# Nanobody design against a bacterial DUF2853 domain-containing protein

Target, a DUF2853 domain-containing protein from Bacteria: MSKFDEKVAAYKANMEKLGIAYDADKLVICTKACGPSIYNKDGETVSGSDQTELDRVKNNYLIKKLGLTESDDLDGIINHAIETMGKSNRNKYRAIFYYICSEKVGKFPA

Starting nanobody, numbered sequentially along the chain: QVQLVESGGGLVQPGGSLRLSCAASGSDFSSSNSGWYRQAPGKQRELVAHIYKRGIPGYADSVKGRFTISRDNAKNTVYLQMNSLKPEDTAVYYCNEWRVSGGGSGYGGGSFYDSWGQGTQVTVSS

Modelled complex:
Amino acid sequence: MSKFDEKVAAYKANMEKLGIAYDADKLVICTKACGPSIYNKDGETVSGSDQTELDRVKNNYLIKKLGLTESDDLDGIINHAIETMGKSNRNKYRAIFYYICSEKVGKFPA
Amino acid sequence: QVQLVESGGGLVQPGGSLRLSCAASGSDFSSSNSGWYRQAPGKQRELVAHIYKRGIPGYADSVKGRFTISRDNAKNTVYLQMNSLKPEDTAVYYCNEWRVSGGGSGYGGGSFYDSWGQGTQVTVSS
Repeated sequence: MSKFDEKVAAYKANMEKLGIAYDADKLVICTKACGPSIYNKDGETVSGSDQTELDRVKNNYLIKKLGLTESDDLDGIINHAIETMGKSNRNKYRAIFYYICSEKVGKFPA
Repeated sequence: QVQLVESGGGLVQPGGSLRLSCAASGSDFSSSNSGWYRQAPGKQRELVAHIYKRGIPGYADSVKGRFTISRDNAKNTVYLQMNSLKPEDTAVYYCNEWRVSGGGSGYGGGSFYDSWGQGTQVTVSS
């Protein structure tokens, strides 16, 4: 099993623990969209209270990867993902964060 | 608490049209984002269309050009006009309203709410 496959398996298990239904192929897409950051503990998670990290999700994923603009409710989408994963959850994996955002807006990276 | 009631589902022939309505009861509908989702038997619920609180719509690729989402803030209602219906559009359609209220700036500062209707069946049968 590749290192990538191990990460996808771990994220699937975490989504099941959170009680979040998911499409496995779409989760793979979101995991790929994170790039090599998934192999670094700090890079594979998103702090729900760190404005700078959340702004990077907004800019690098919502805007750059998904093509969203200021006419979308970008902050609302980010806050939805924080709440879905739980404000006190210290293991907000970036791939899962991306997935929740993408499902809410119905857009996944090509 | 917000309660959502869908209506307008039914049986229709391929190529036909239906208009779904979702009436919201409760405060602050104009500050909410609205969506229509659908779930076919054995499949996961998927987004069909959404319309943000500022009125910008978005659509799944499978329905672009055939479906139109709109909202009437005076009636607290969101609509889905479905034209050129196909058998693959057969599903239970769910209305969704969501917002983060009270937190005007930054992340994690507001009250979260995400509400779902009970669903309305749409069947497209030749």

Binding was never measured; all structures and outcomes here are model predictions.

## 1. Y52K+N96W

The predicted effect of Y52K+N96W was strongly negative. In the starting design, the first incumbent, CDR2 Tyr52 lay against the target's Asp72, Asp73 and Ile77, while CDR3 Asn96 hydrogen-bonded to target Lys104. Lysine suited the nearby acids in charge but lacked the ring's flat surface, and tryptophan may have been too bulky. The candidate could not be placed reliably.

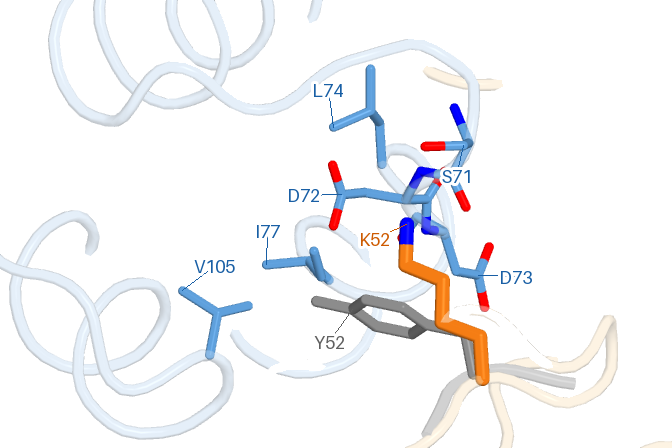
Y52K overlaid on the incumbent's pose near target Asp72, Asp73 and Ile77, with the old side chain gray, the new one orange and target residues blue. Only one of the repeated predictions is pictured each time, with dashes for its possible hydrogen bonds; the text goes by what most predictions agree on, which may be fewer bonds.

## 2. N33K+W98L

With N33K+W98L, the nanobody was far less likely to bind, by the model. CDR1 Asn33 had hydrogen-bonded to target Asp73, and CDR3 Trp98 had covered target Gly76, Ile77, His80 and Lys104. No dependable pose emerged. Leucine probably could not span that patch, and lysine may have overshot the aspartate.

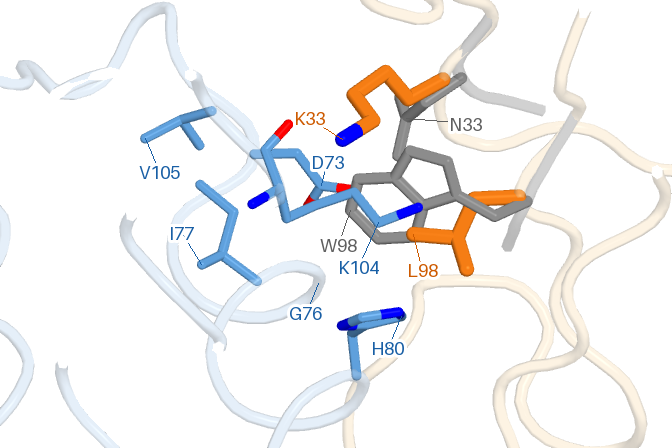
N33K+W98L overlaid on the incumbent's pose near target Asp73, Ile77 and His80.

## 3. Y107W+D114W

Y107W+D114W had a large negative predicted effect. CDR3 Tyr107 had nestled among target Gln51, Leu54, Asp55, Asp75 and Ile78, hydrogen-bonding to Asp55 and Lys58. CDR3 Asp114 had made a hydrogen bond to target His80 and a salt bridge to Lys104. The tryptophans removed both a hydroxyl and a negative charge, which may explain why the pose became uncertain.

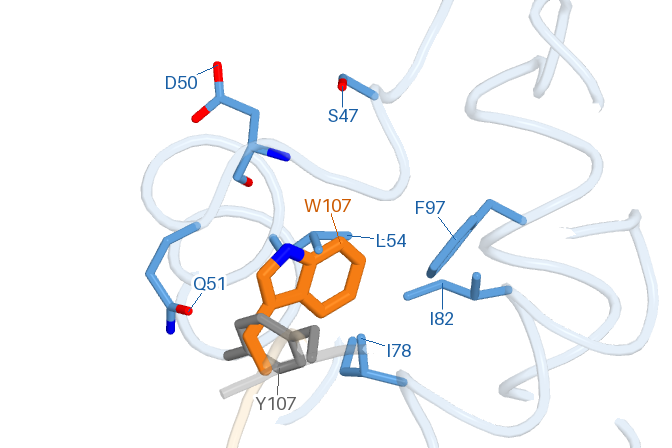
Y107W overlaid on the incumbent's pose near target Gln51, Leu54 and Ile78.

## 4. I56K+N96Y

By the model, I56K+N96Y made binding much less likely. CDR2 Ile56 had rested against only Ser71 of the target. At binder position 96, a large aromatic again replaced the small amide that bonded to target Lys104. Crowding there was a plausible cause, but no convincing complex was available to confirm it.

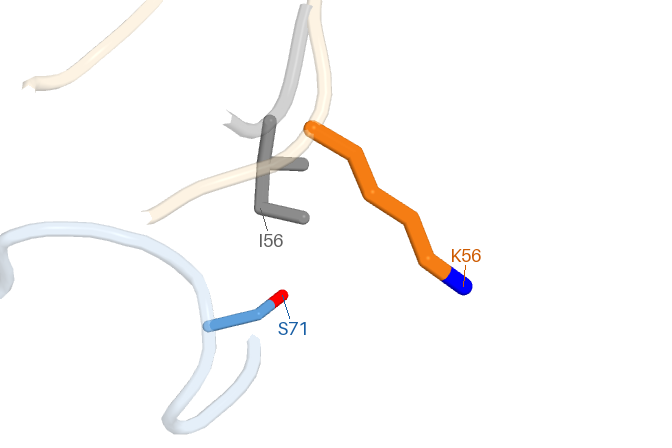
I56K overlaid on the incumbent's pose beside target Ser71.

## 5. Y52F+G108L

The predicted effect of Y52F+G108L was negative. Phenylalanine kept the binder's ring at position 52 but dropped its hydroxyl, next to two target aspartates. CDR3 Gly108 had made backbone hydrogen bonds to target Asn79 and Lys87, and leucine may have hindered that close approach. The candidate's placement was unreliable.

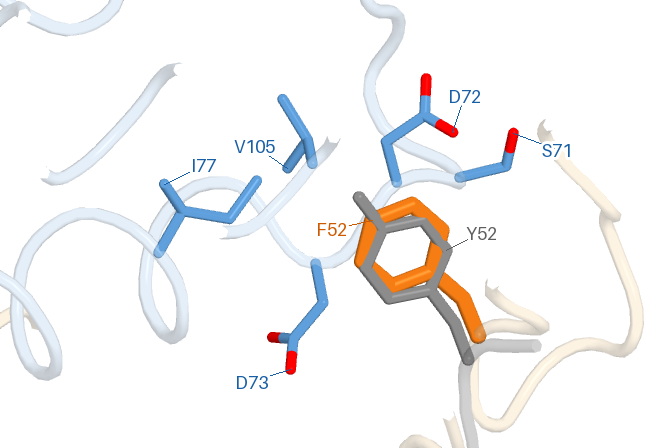
Y52F near target Asp72, Asp73 and Ile77.

## 6. R54N+D114S

A nanobody carrying R54N+D114S was less likely to bind, by the model. CDR2 Arg54 had only grazed target Glu70, whereas binder Asp114 had paired with target Lys104. Serine cannot form a salt bridge, making it the likelier culprit, although the pose was too uncertain to tell.

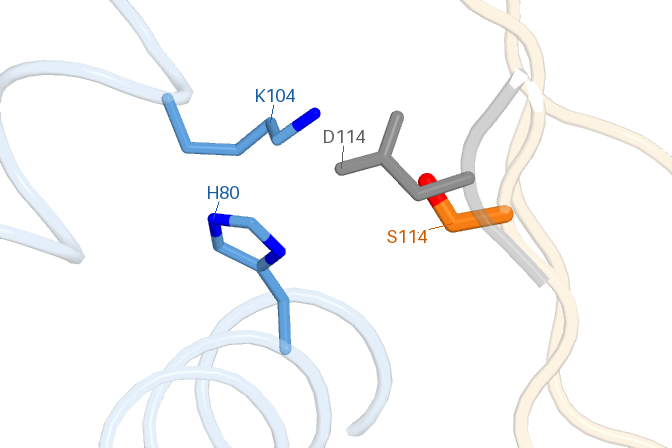
D114S near target His80 and Lys104.

## 7. Y107L+G108S

For Y107L+G108S, the predicted effect was negative, and the model settled on no clear pose. Leucine offered a greasy surface for target Leu54 and Ile78 but could not reproduce the tyrosine's hydrogen bonds to Asp55 and Lys58. Serine may also have restricted CDR3, since glycine allows backbone angles that other residues resist.

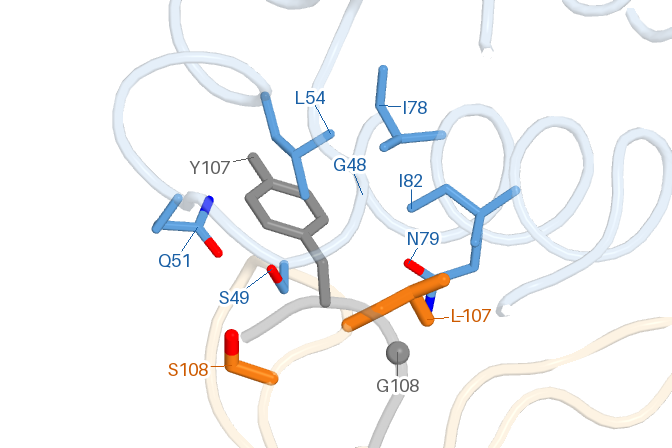
Y107L+G108S near target Leu54, Ile78 and Asn79.

## 8. N33R+G108S

N33R+G108S left the nanobody far less likely to bind, by the model. Arginine might have turned binder Asn33's hydrogen bond with target Asp73 into a salt bridge, but no trustworthy complex appeared. Like lysine, it may have been too long, though the accompanying loss of Gly108 clouded that inference.

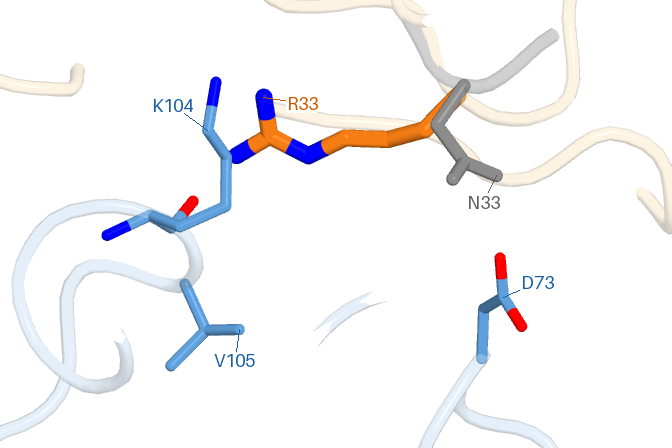
N33R overlaid on the incumbent's pose near target Asp73, Lys104 and Val105.

## 9. W98I+G106S

The predicted effect of W98I+G106S was sharply negative. CDR3 Gly106 had only brushed target Gln51 and Asn79, so the larger contact at stake was binder Trp98's. Target Gly76, lacking a side chain, leaves room for a broad ring on its helix, and isoleucine probably filled that space poorly. The binding position was left unresolved.

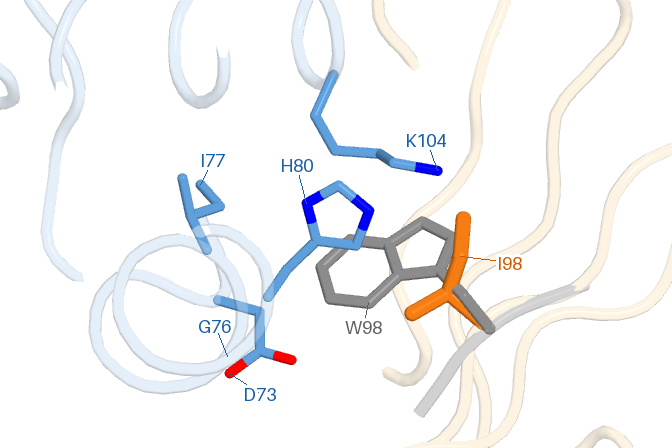
W98I overlaid on the incumbent's pose near target Gly76, Ile77 and His80.

## 10. I56K+F112Y

I56K+F112Y had a positive predicted effect and became the incumbent. Binder Lys56 kept isoleucine's contact with target Ser71, adding a hydrogen bond to it and a salt bridge to Asp72. In CDR3, Phe112 had leaned on target His80 and Glu83; Tyr112 stayed against Glu83 and hydrogen-bonded to His80. Either edit could have supplied the gain. Since Lys56 was tolerated here, N96Y became the main suspect in candidate 4.

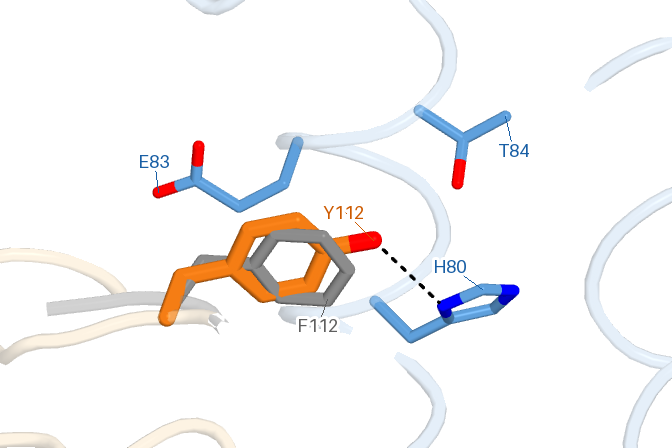
F112Y near target His80, Glu83 and Thr84.

## 11. N33K+Y107V

By the model, N33K+Y107V was much less likely to bind than the new incumbent. Binder Tyr107 had kept its earlier contacts and also touched target Asn79. Valine was presumably too short to cover that site and had no hydroxyl, while lysine again replaced the asparagine facing target Asp73. No credible pose resulted.

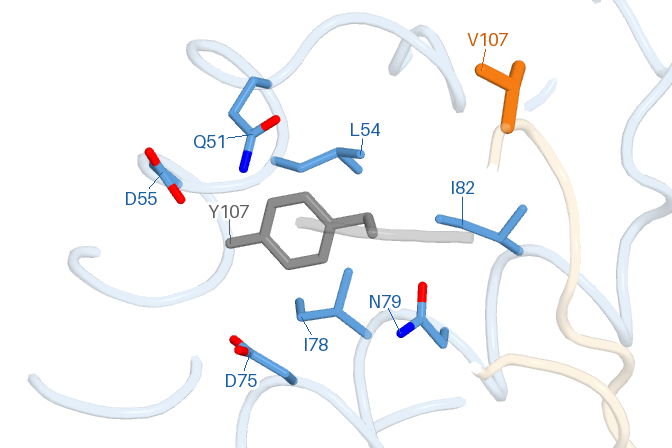
Y107V overlaid on the incumbent's pose near target Leu54, Asp55 and Ile78.

## 12. K56V+Y112F

The predicted effect was negative for K56V+Y112F. Binder Val56 scarcely reached target Ser71, losing the hydrogen bond there and the salt bridge to Asp72. Phe112 still lay against target His80 and Glu83, but without the hydrogen bond. This near reversal of candidate 10 supported the value of its polar contacts without separating the two positions.

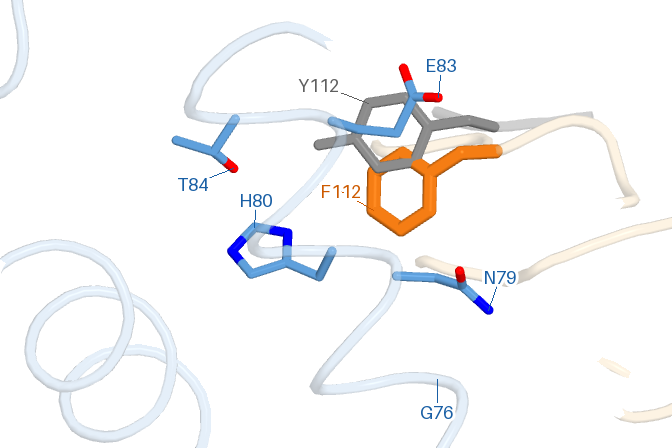
Y112F near target His80 and Glu83.

## 13. S34T+R54N

With S34T+R54N, binding was more likely, by the model, and both edits were carried forward. CDR1 position 34 made no lasting target contact before or after. Binder Arg54 had none either, but Asn54 hydrogen-bonded to the backbone of target Ser71.

Binder Tyr52 also gained a hydrogen bond to the backbone of target Asp72, while Trp98 lost contact with target His80 and Tyr107 with Asn79. The short amide may have seated CDR2 better, though an indirect effect of Thr34 remained possible. The result also pointed toward D114S as the liability in candidate 6.

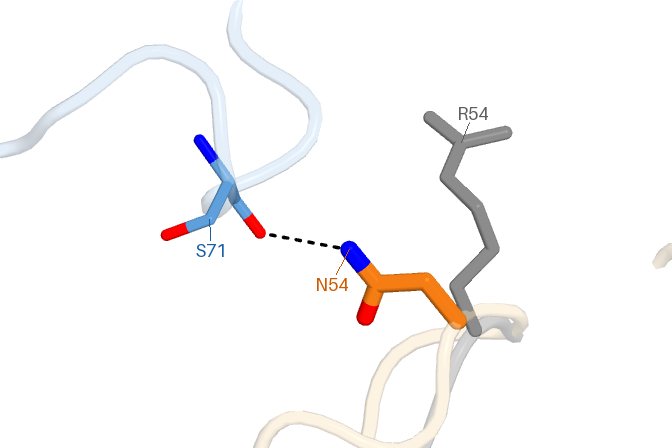
R54N beside target Ser71.

## 14. N96L+G110S

N96L+G110S produced a large negative predicted effect, with no well-defined pose. Leucine is close to asparagine in size but cannot hydrogen-bond to target Lys104, so polarity may have mattered at binder position 96 as well as bulk. CDR3 Gly110 had bonded through its backbone to target Lys87, and serine could have disturbed that part of the loop.

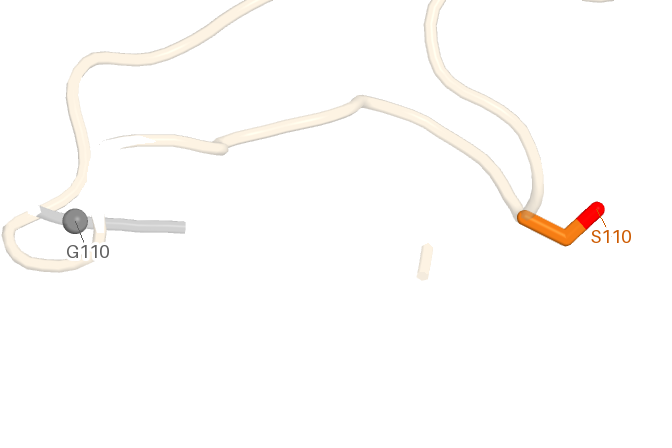
G110S overlaid on the incumbent's pose, with no target residue near enough to draw.

## 15. N33K+V100L

The model rated N33K+V100L far less likely to bind and could not position it with confidence. CDR3 Val100 had sat against target Asn79, where leucine may have been too long. Lysine at binder position 33 had now accompanied large losses with three different partner edits, suggesting that it was a poor substitute for asparagine at target Asp73.

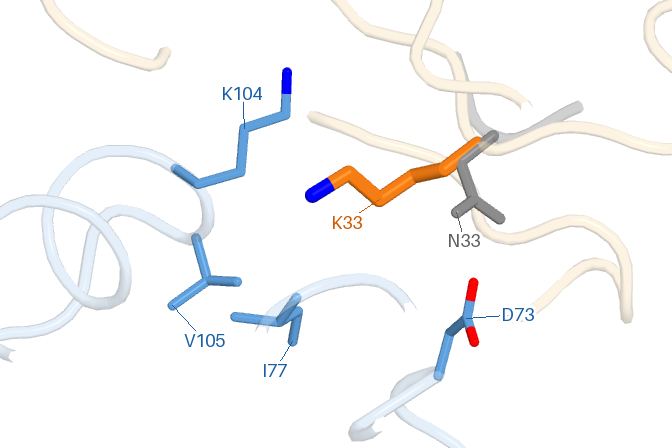
N33K overlaid on the incumbent's pose near target Asp73, Ile77 and Lys104.

## 16. K56H+V100T

The predicted effect of K56H+V100T was positive, making it the incumbent. Binder His56 stayed against target Ser71 but gave up lysine's hydrogen bond to it and all contact with Asp72, including the salt bridge. Thr100 kept valine's contact with target Asn79, its similar shape and added hydroxyl perhaps suiting that polar neighbor.

Binder Trp98 regained target His80, while Tyr52 lost its bond to the Asp72 backbone. These contacts did not clearly explain the gain, but the salt bridge from position 56 was evidently dispensable.

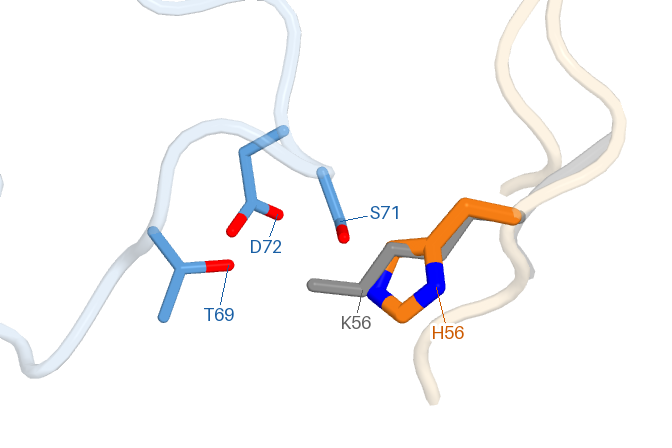
K56H near target Thr69, Ser71 and Asp72.

## 17. W98I+T100F

W98I+T100F was much less likely to bind, by the model, and yielded no reliable complex. Isoleucine again replaced the binder's broad ring over target Gly76, Ile77, His80 and Lys104. Phenylalanine may have crowded target Asn79, where the compact valine and threonine had both fitted.

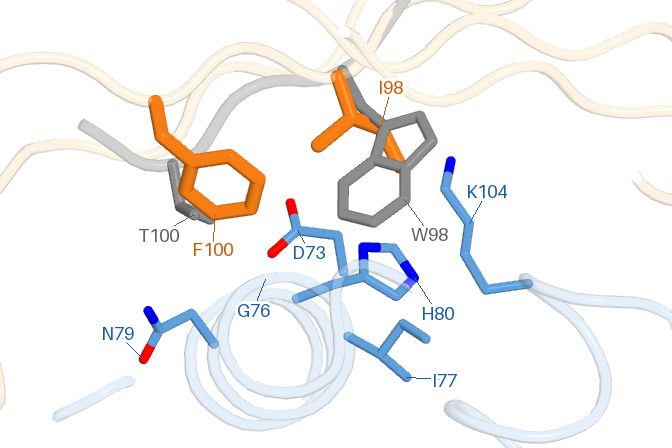
W98I+T100F overlaid on the incumbent's pose near target Ile77, Asn79 and His80.

## 18. W98F+G108Y

For W98F+G108Y, the predicted effect was strongly negative. Phenylalanine kept binder position 98 aromatic, but with less surface than tryptophan. Tyrosine added bulk where binder Gly108 had bonded through its backbone to target Asn79. With the pose in doubt, either edit could have been responsible.

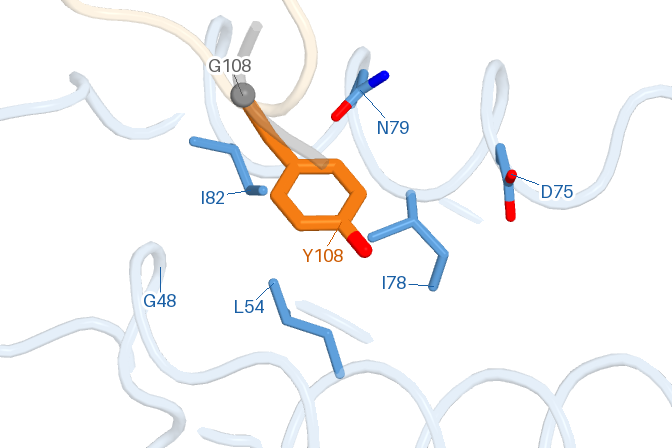
G108Y overlaid on the incumbent's pose near target Ile78, Asn79 and Ile82.

## The best design and what the target favored

Candidate 16 was the best overall, differing from the start by S34T+R54N+I56H+V100T+F112Y. By the model, it was far more likely to bind than the starting nanobody, and its interface was predicted with confidence.

Final sequence: QVQLVESGGGLVQPGGSLRLSCAASGSDFSSSNTGWYRQAPGKQRELVAHIYKNGHPGYADSVKGRFTISRDNAKNTVYLQMNSLKPEDTAVYYCNEWRTSGGGSGYGGGSYYDSWGQGTQVTVSS

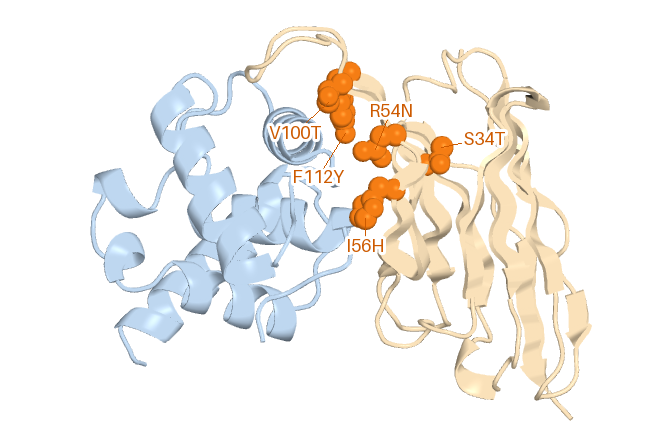
The final complex, with the target pale blue, the binder pale orange and side chains that differ from the start as orange spheres.

Because edits always came in pairs, preferences at single positions remained inferences. The predictions favored two aromatic anchors in CDR3: Trp98 across target Gly76, Ile77, His80 and Lys104, and Tyr107 against Leu54 and Ile78, hydrogen-bonding to Asp55 and Lys58. Around them, they favored short polar binder residues: Asn33 at target Asp73, and Asn96 and Asp114 at target Lys104.

Binder Tyr52 and Lys53 engaged the target's acidic Asp72 and Asp73 loop. The unedited framework residues Tyr37, Gln44 and Leu47 added contacts at target Lys104, Tyr22 and Asp23, and Val105 and Gly106, respectively.

The predicted gains came with modest, polar edits around this core, leaving Asn54 and His56 at target Ser71, Thr100 at Asn79 and Tyr112 at His80. The predictions argued against replacing either anchor or Tyr52, putting long basic residues at binder position 33, placing bulky or greasy ones at 96 or 100, removing the charge at 114, or adding side chains to the CDR3 glycines, particularly Gly108.